Side-chain replacements in a minibinder against an alphaproteobacterial nuclease

The target is a nuclease from Alphaproteobacteria: MQFGSDQPEAVSAAELPVAGPQDTLSATFALCGGGNRSDCVVDGDTFWLAGEKYRVLDINTPETSTPRCDREYELGQAATRRFIELLNAGPFRLESGAEETDRYGRKLRRVMRGQQSLGDVLVAEGLAENWQGFRRDWC

The starting design is a helical minibinder of 84 residues: NEKKELKKVKKYYKKLYKKLLKRVEYLYENKGGMSLSDLDRILKFHDRRLRKKYKKTLGTPKGQAEYYRDKANALINIIKKLPQ

Backbone model:
Amino acid sequence: MQFGSDQPEAVSAAELPVAGPQDTLSATFALCGGGNRSDCVVDGDTFWLAGEKYRVLDINTPETSTPRCDREYELGQAATRRFIELLNAGPFRLESGAEETDRYGRKLRRVMRGQQSLGDVLVAEGLAENWQGFRRDWC
Amino acid sequence: NEKKELKKVKKYYKKLYKKLLKRVEYLYENKGGMSLSDLDRILKFHDRRLRKKYKKTLGTPKGQAEYYRDKANALINIIKKLPQ
């Protein structure tokens, strides 16, 4: 532990996305719980919007269900909280990739604001990784 | 009466937890890509985490009910990550 300062917020302010005219979706998101909200975040790469379940394309966040260590769990919780903040910060849009849904029935989308994805913000902040066929060791 | 209801909620989630545990063990043995030793490690991690979370309230009916609810929910989340 380093004197109350872990690392600089090297990318957050300079790289935060600004909404554009095509960013028309907005909702108030909270952590999913009790099954009582249709606009809620499950974890840093999975959320519900208007009753539909989405998986954020091209990223993975640290596991909170089957973490390999305490640090992975804590980073996964941080990624979840941050994604809620990012979603609530303003309008966004959803962009499809090559596949409409995964084998679990989740809709596969990039969550965009202006010219950036919210997934890329999480990656830049060290709370997600770009999927490249390999799982990062968060421990 | 509130105390009685919380004890019923605890009993419900404790029973649900035992049922879900059998389901998770089955899935790990038959459908998952991980070993039962990995499952044991994960279950111990969540037990430590939840005992820490509720350390101040585990001696109360409310803390017990919340603890068992969260234990059951942890298993539900594990099941959701396994192939169906």

The site is built largely from loops. The binder's second helix lies along the target loop from Ser65 to Arg68 and reaches Asp70 and Tyr73 in the helix that follows. Its third helix meets the same loop and a neighboring strand, where binder Lys81 forms a salt bridge with target Asp43. All structures and binding effects described here are predicted by computation, and none has been measured.

Each mutant is made from the current lead, the best design so far, and compared with it. The starting design is the first lead.

R41Q, in the second helix, is predicted to destabilize the complex. Binder Arg41 hydrogen-bonds to the backbone of target Pro67 and Arg68. Glutamine is shorter and uncharged, so it may serve these backbone groups less well, but the mutant cannot be placed reliably on the target.

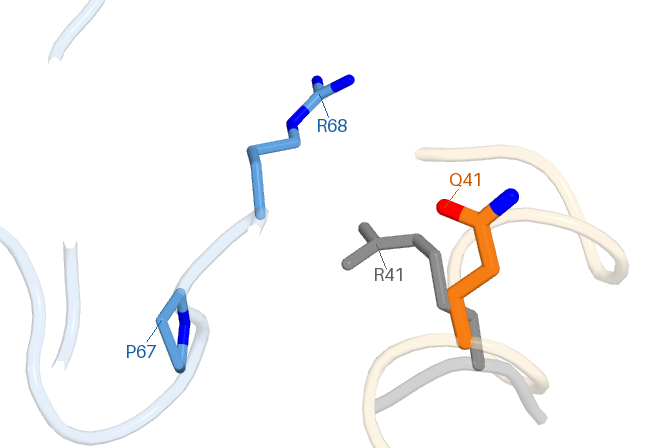
R41Q beside target Pro67 and Arg68, with the old side chain in gray, the new one in orange and target residues in blue. Throughout, dashed lines are the polar contacts of just the one model drawn; the discussion ignores those that don't recur across predictions.

With F45S, one turn along the helix, the design is less likely to bind, by the model. The ring of binder Phe45 rests against target Pro67, Asp70 and Tyr73. A small, polar serine probably cannot cover that surface, although the mutant's position on the target is uncertain.

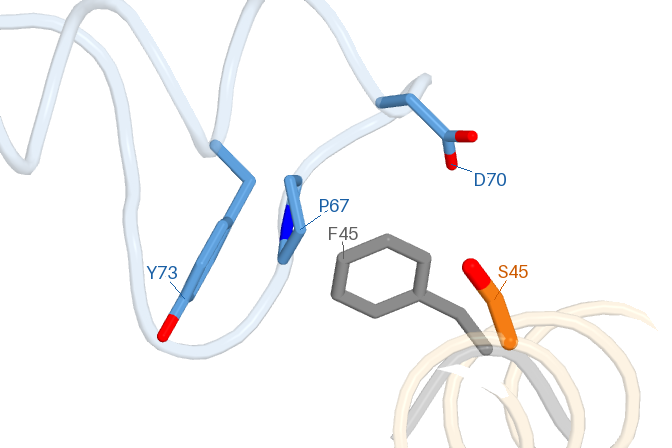
F45S laid onto the earlier design's pose, with target Pro67, Asp70 and Tyr73.

G59K, in a binder loop, is predicted to be tolerated. Neither glycine nor lysine makes lasting contact with the target. Elsewhere, binder Lys81 gains a salt bridge to target Glu63 and no longer sits near the like charge of target Arg106, but no net benefit follows and the replacement is not kept.

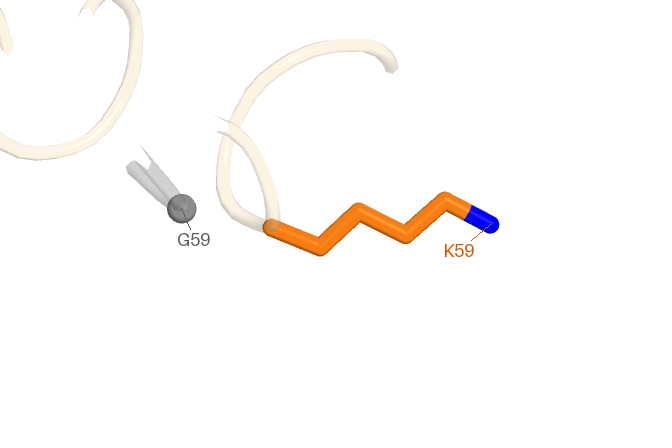
G59K, with no target residue close enough to be drawn.

K80D, in the third helix, is predicted to stabilize the complex greatly. Binder Lys80 has no steady partner, whereas aspartate forms salt bridges with target Arg37 and Lys53. It also hydrogen-bonds to target Trp48 and lies against Lys53, to which it makes a backbone hydrogen bond. Nearby, binder Asn73 and Ile76 settle against the target loop at Gly33 and Gly34. The likely explanation is that a negative charge suits this basic patch, which would repel a lysine. This mutant becomes the current lead.

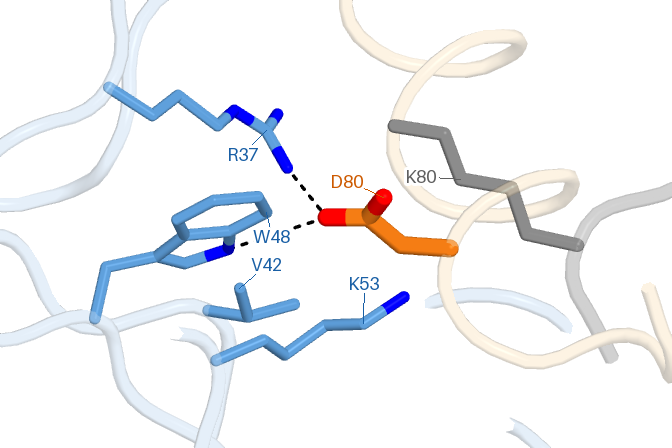
K80D with target Arg37, Val42, Trp48 and Lys53.

H46N, in the second helix, is predicted to be severely damaging. Binder His46 hydrogen-bonds to the backbone of target Ser65, a residue that asparagine only grazes. An amide can also form hydrogen bonds, so the loss suggests that the reach or shape of the imidazole ring matters.

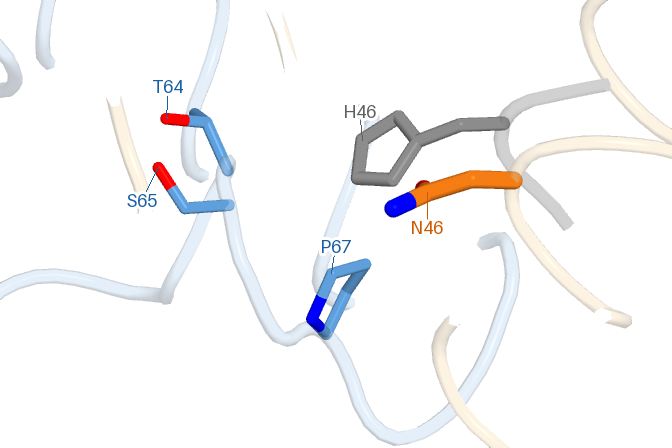
H46N with target Thr64, Ser65 and Pro67.

At the next position, D47E leaves predicted binding essentially unchanged. The replacement keeps the charge and adds a methylene group to a binder side chain that does not engage the target in either form. The current lead stays as it is.

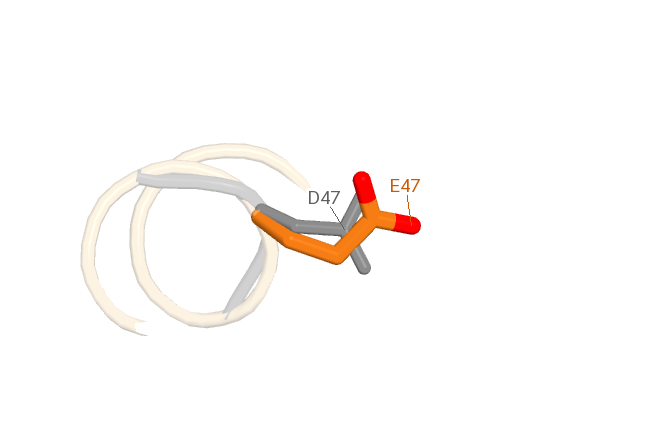
D47E, with no target residue within drawing range.

L82V, in the binder's C-terminal tail, is predicted to be neutral. Leucine and valine both merely brush target Tyr104. Other contacts shift both ways: binder Met34, Lys81 and Pro83 gain packing, while binder Ile76 leaves target Gly34 and binder Asp80 loses hydrogen bonds. Valine is not carried forward.

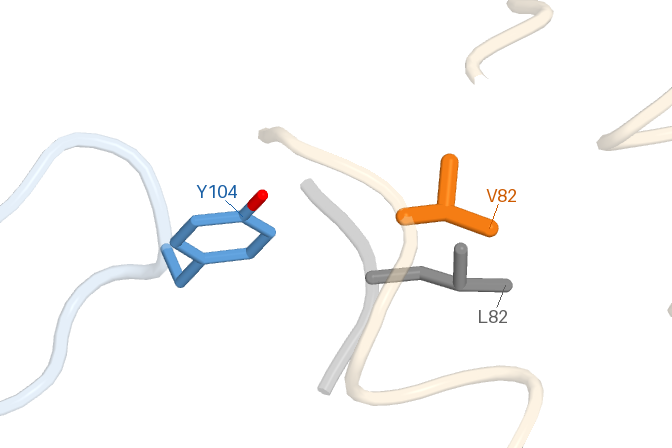
L82V beside target Tyr104.

H46S makes the design far less likely to bind, by the model. Serine is probably too short to reproduce the hydrogen bond from binder His46 to the backbone of target Ser65. No dependable arrangement of the complex emerges, so the new contacts are unknown.

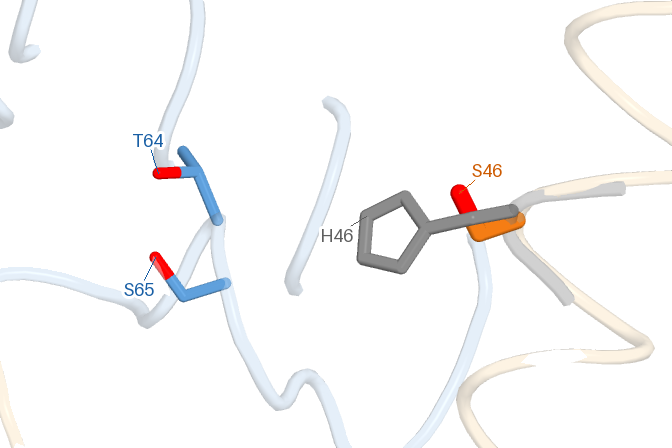
H46S laid onto the earlier design's pose, with target Thr64 and Ser65.

H46D is predicted to destabilize the complex greatly, and its binding geometry is also unresolved. If histidine donates its hydrogen bond to a backbone carbonyl at target Ser65, a charged aspartate could not take over that role. Together with asparagine and serine, it suggests that polarity alone is insufficient here.

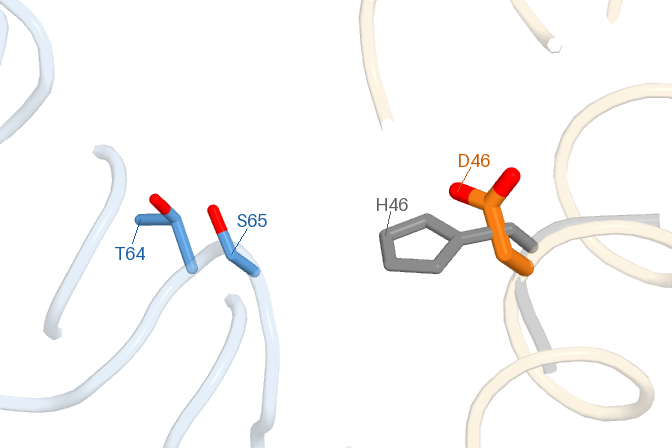
H46D with target Thr64 and Ser65.

L82F has little effect on predicted binding and is not kept. The aromatic ring makes the same glancing contact with target Tyr104 as leucine, so extra bulk appears to add nothing. Binder Asn73 loses its contacts with target Gly33 and Gly34, and binder Asn77 its hydrogen bond to target Arg37, without evident cost.

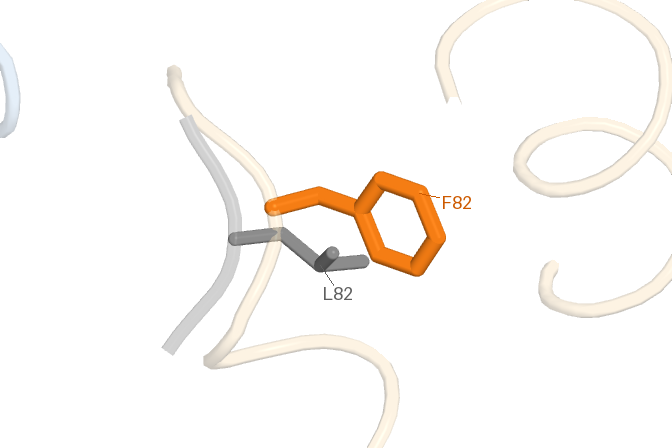
L82F, with no target residue near enough to be shown.

I42V, in the second helix, is predicted to be tolerated. Valine is one carbon smaller but keeps the branched, nonpolar shape of isoleucine, and it still sits against target Thr66. Binder Met34 joins it there, while binder Asn73 and Asp80 give up some contact. The current lead retains Ile42.

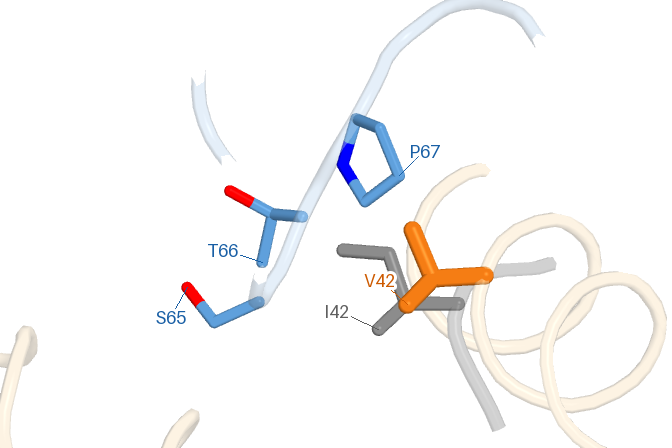
I42V with target Ser65, Thr66 and Pro67.

By the model, D80R leaves the design much less likely to bind. The salt bridges from binder Asp80 to target Arg37 and Lys53 disappear along with its hydrogen bonds, and arginine only skims target Cys32 and Lys53. Binder Asn73 and Ile76 also let go of the target's glycine loop. Arginine thus fares poorly as lysine does, which supports the inference that this patch favors an acid.

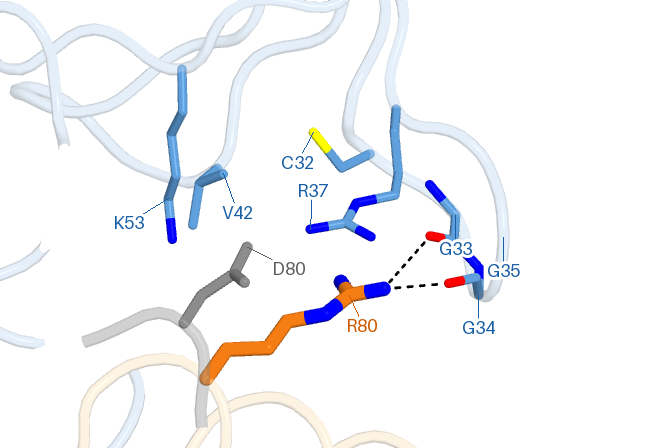
D80R with target Cys32, Gly33 to Gly35, Arg37, Val42 and Lys53.

L6Y, in the first helix, is predicted to be neutral. Neither side chain has a persistent contact with the target, and the loss of a hydrogen bond from binder Asn73 to the backbone of target Gly34 makes no clear difference. The replacement is not retained.

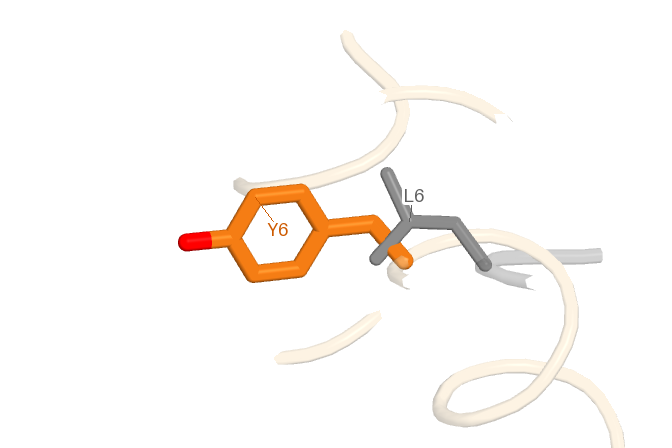
L6Y, with no target residue close enough to appear.

N77W, in the third helix, is predicted to be highly damaging. Binder Asn77 hydrogen-bonds to target Arg37 and fits against target Val42. Tryptophan instead leans on target Leu31 and bonds to the backbone of target Cys32, while binder Asp80 loses its hydrogen bond to target Trp48. The indole may be too large for the space asparagine occupies, and its new contacts apparently do not compensate.

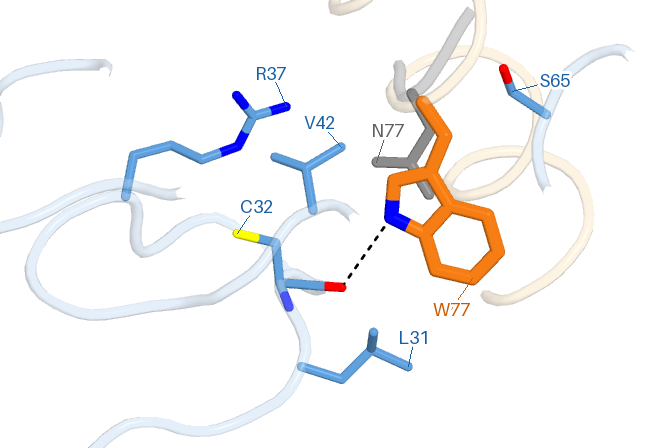
N77W with target Leu31, Cys32, Arg37, Val42 and Ser65.

R41I is predicted to destabilize the complex. In the current lead, binder Arg41 hydrogen-bonds to the backbone of target Pro67. Isoleucine has no side-chain donor and makes no lasting contact. As with glutamine, the result points to a need for a long hydrogen-bond donor.

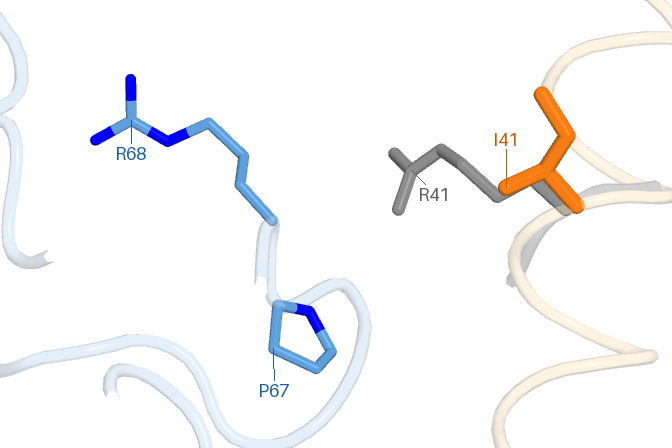
R41I with target Pro67 and Arg68.

I76H, in the third helix, is predicted to be advantageous. Binder Ile76 touches target Gly34, and histidine extends that contact to Gly35. Glycines leave the backbone exposed, and a side chain that branches farther from its own helix may fit against them more easily. Binder Asn77 also gains a backbone hydrogen bond with target Ser65, and binder Ile78 and Asp80 meet target Thr66 and Val42, respectively. This mutant, I76H+K80D, becomes the current lead.

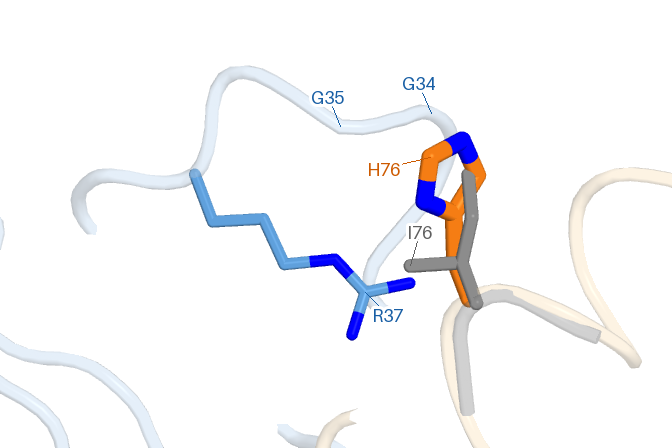
I76H with target Gly34, Gly35 and Arg37.

With R49P, in the second helix, the design is less likely to bind, by the model. Binder Arg49 lies against target Tyr73 and hydrogen-bonds to it, and proline does neither. Binder Phe45 and Arg48 also lose their hold on target Asp70, including a salt bridge. Proline lacks a backbone NH and may distort the helix, which would explain why its neighbors are affected.

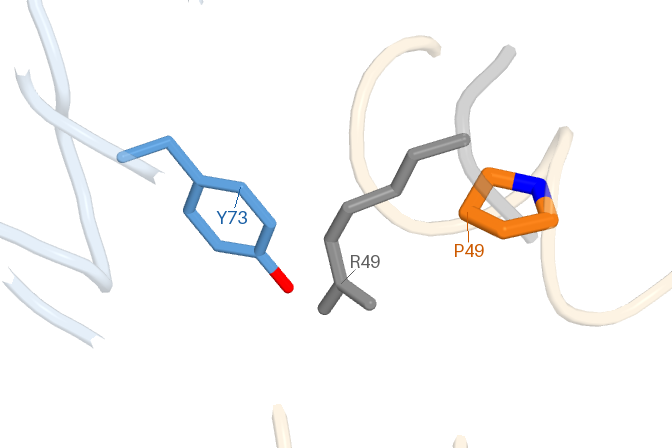
R49P beside target Tyr73.

H76L is predicted to stabilize the complex. Leucine keeps the contact with target Gly34 and exchanges Gly35 for Arg37. Elsewhere, binder Met34 and Lys81 gain packing, while binder Phe45, Asn73 and Asn77 lose some contact, so the contacts alone do not settle the cause. Leucine, like histidine, lacks the beta branch of isoleucine, and it also suits a helix well, which may help it fit against this loop. The replacement is kept.

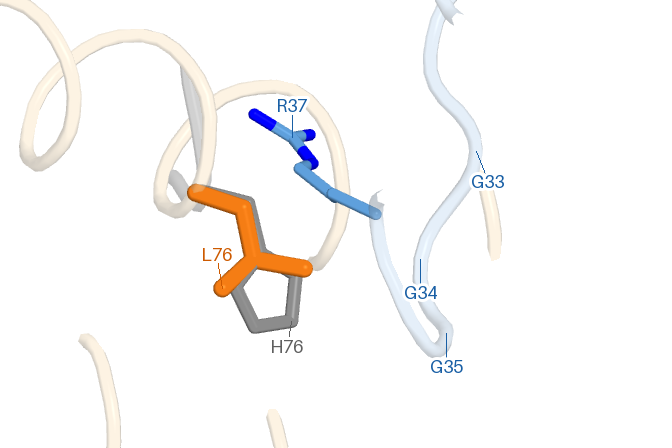
H76L with target Gly33, Gly34, Gly35 and Arg37.

The best design of the series differs from the start by I76L+K80D and is far more likely to bind, by the model: NEKKELKKVKKYYKKLYKKLLKRVEYLYENKGGMSLSDLDRILKFHDRRLRKKYKKTLGTPKGQAEYYRDKANALLNIIDKLPQ

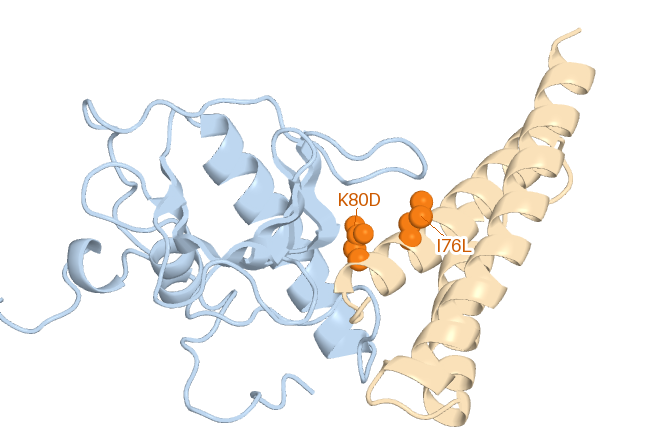
The whole final complex, with the target in pale blue, the binder in pale orange and the side chains of binder Leu76 and Asp80 as orange spheres.

The final interface is modelled with confidence, and the predictions favor a binder that engages two adjoining surfaces. Along the target stretch from Ser65 to Tyr73, the second helix supplies hydrogen bonds to exposed backbone through Arg41 and His46, an aromatic face through Phe45, and a long polar side chain through Arg49. Of these, His46 is the most sensitive to the replacements tried. Binder position 42 accepts either isoleucine or valine against target Thr66.

Around target Arg37 and Lys53, the predictions favor a third helix with an acid at position 80, the source of the largest gain, a compact asparagine at 77, and leucine ahead of histidine and then isoleucine at 76. Binder Lys81 pairs with target Asp43, Asp45 and Glu63, and binder Arg48 with target Asp70, although no mutant tests either directly.

The changes to avoid in the binder are a positive charge at 80, a bulky ring at 77, small polar residues at 45 or 46, shorter neutral ones at 41, and proline at 49. The replacements at 6, 47, 59 and 82, which have little or no contact with the target, leave predicted binding about the same.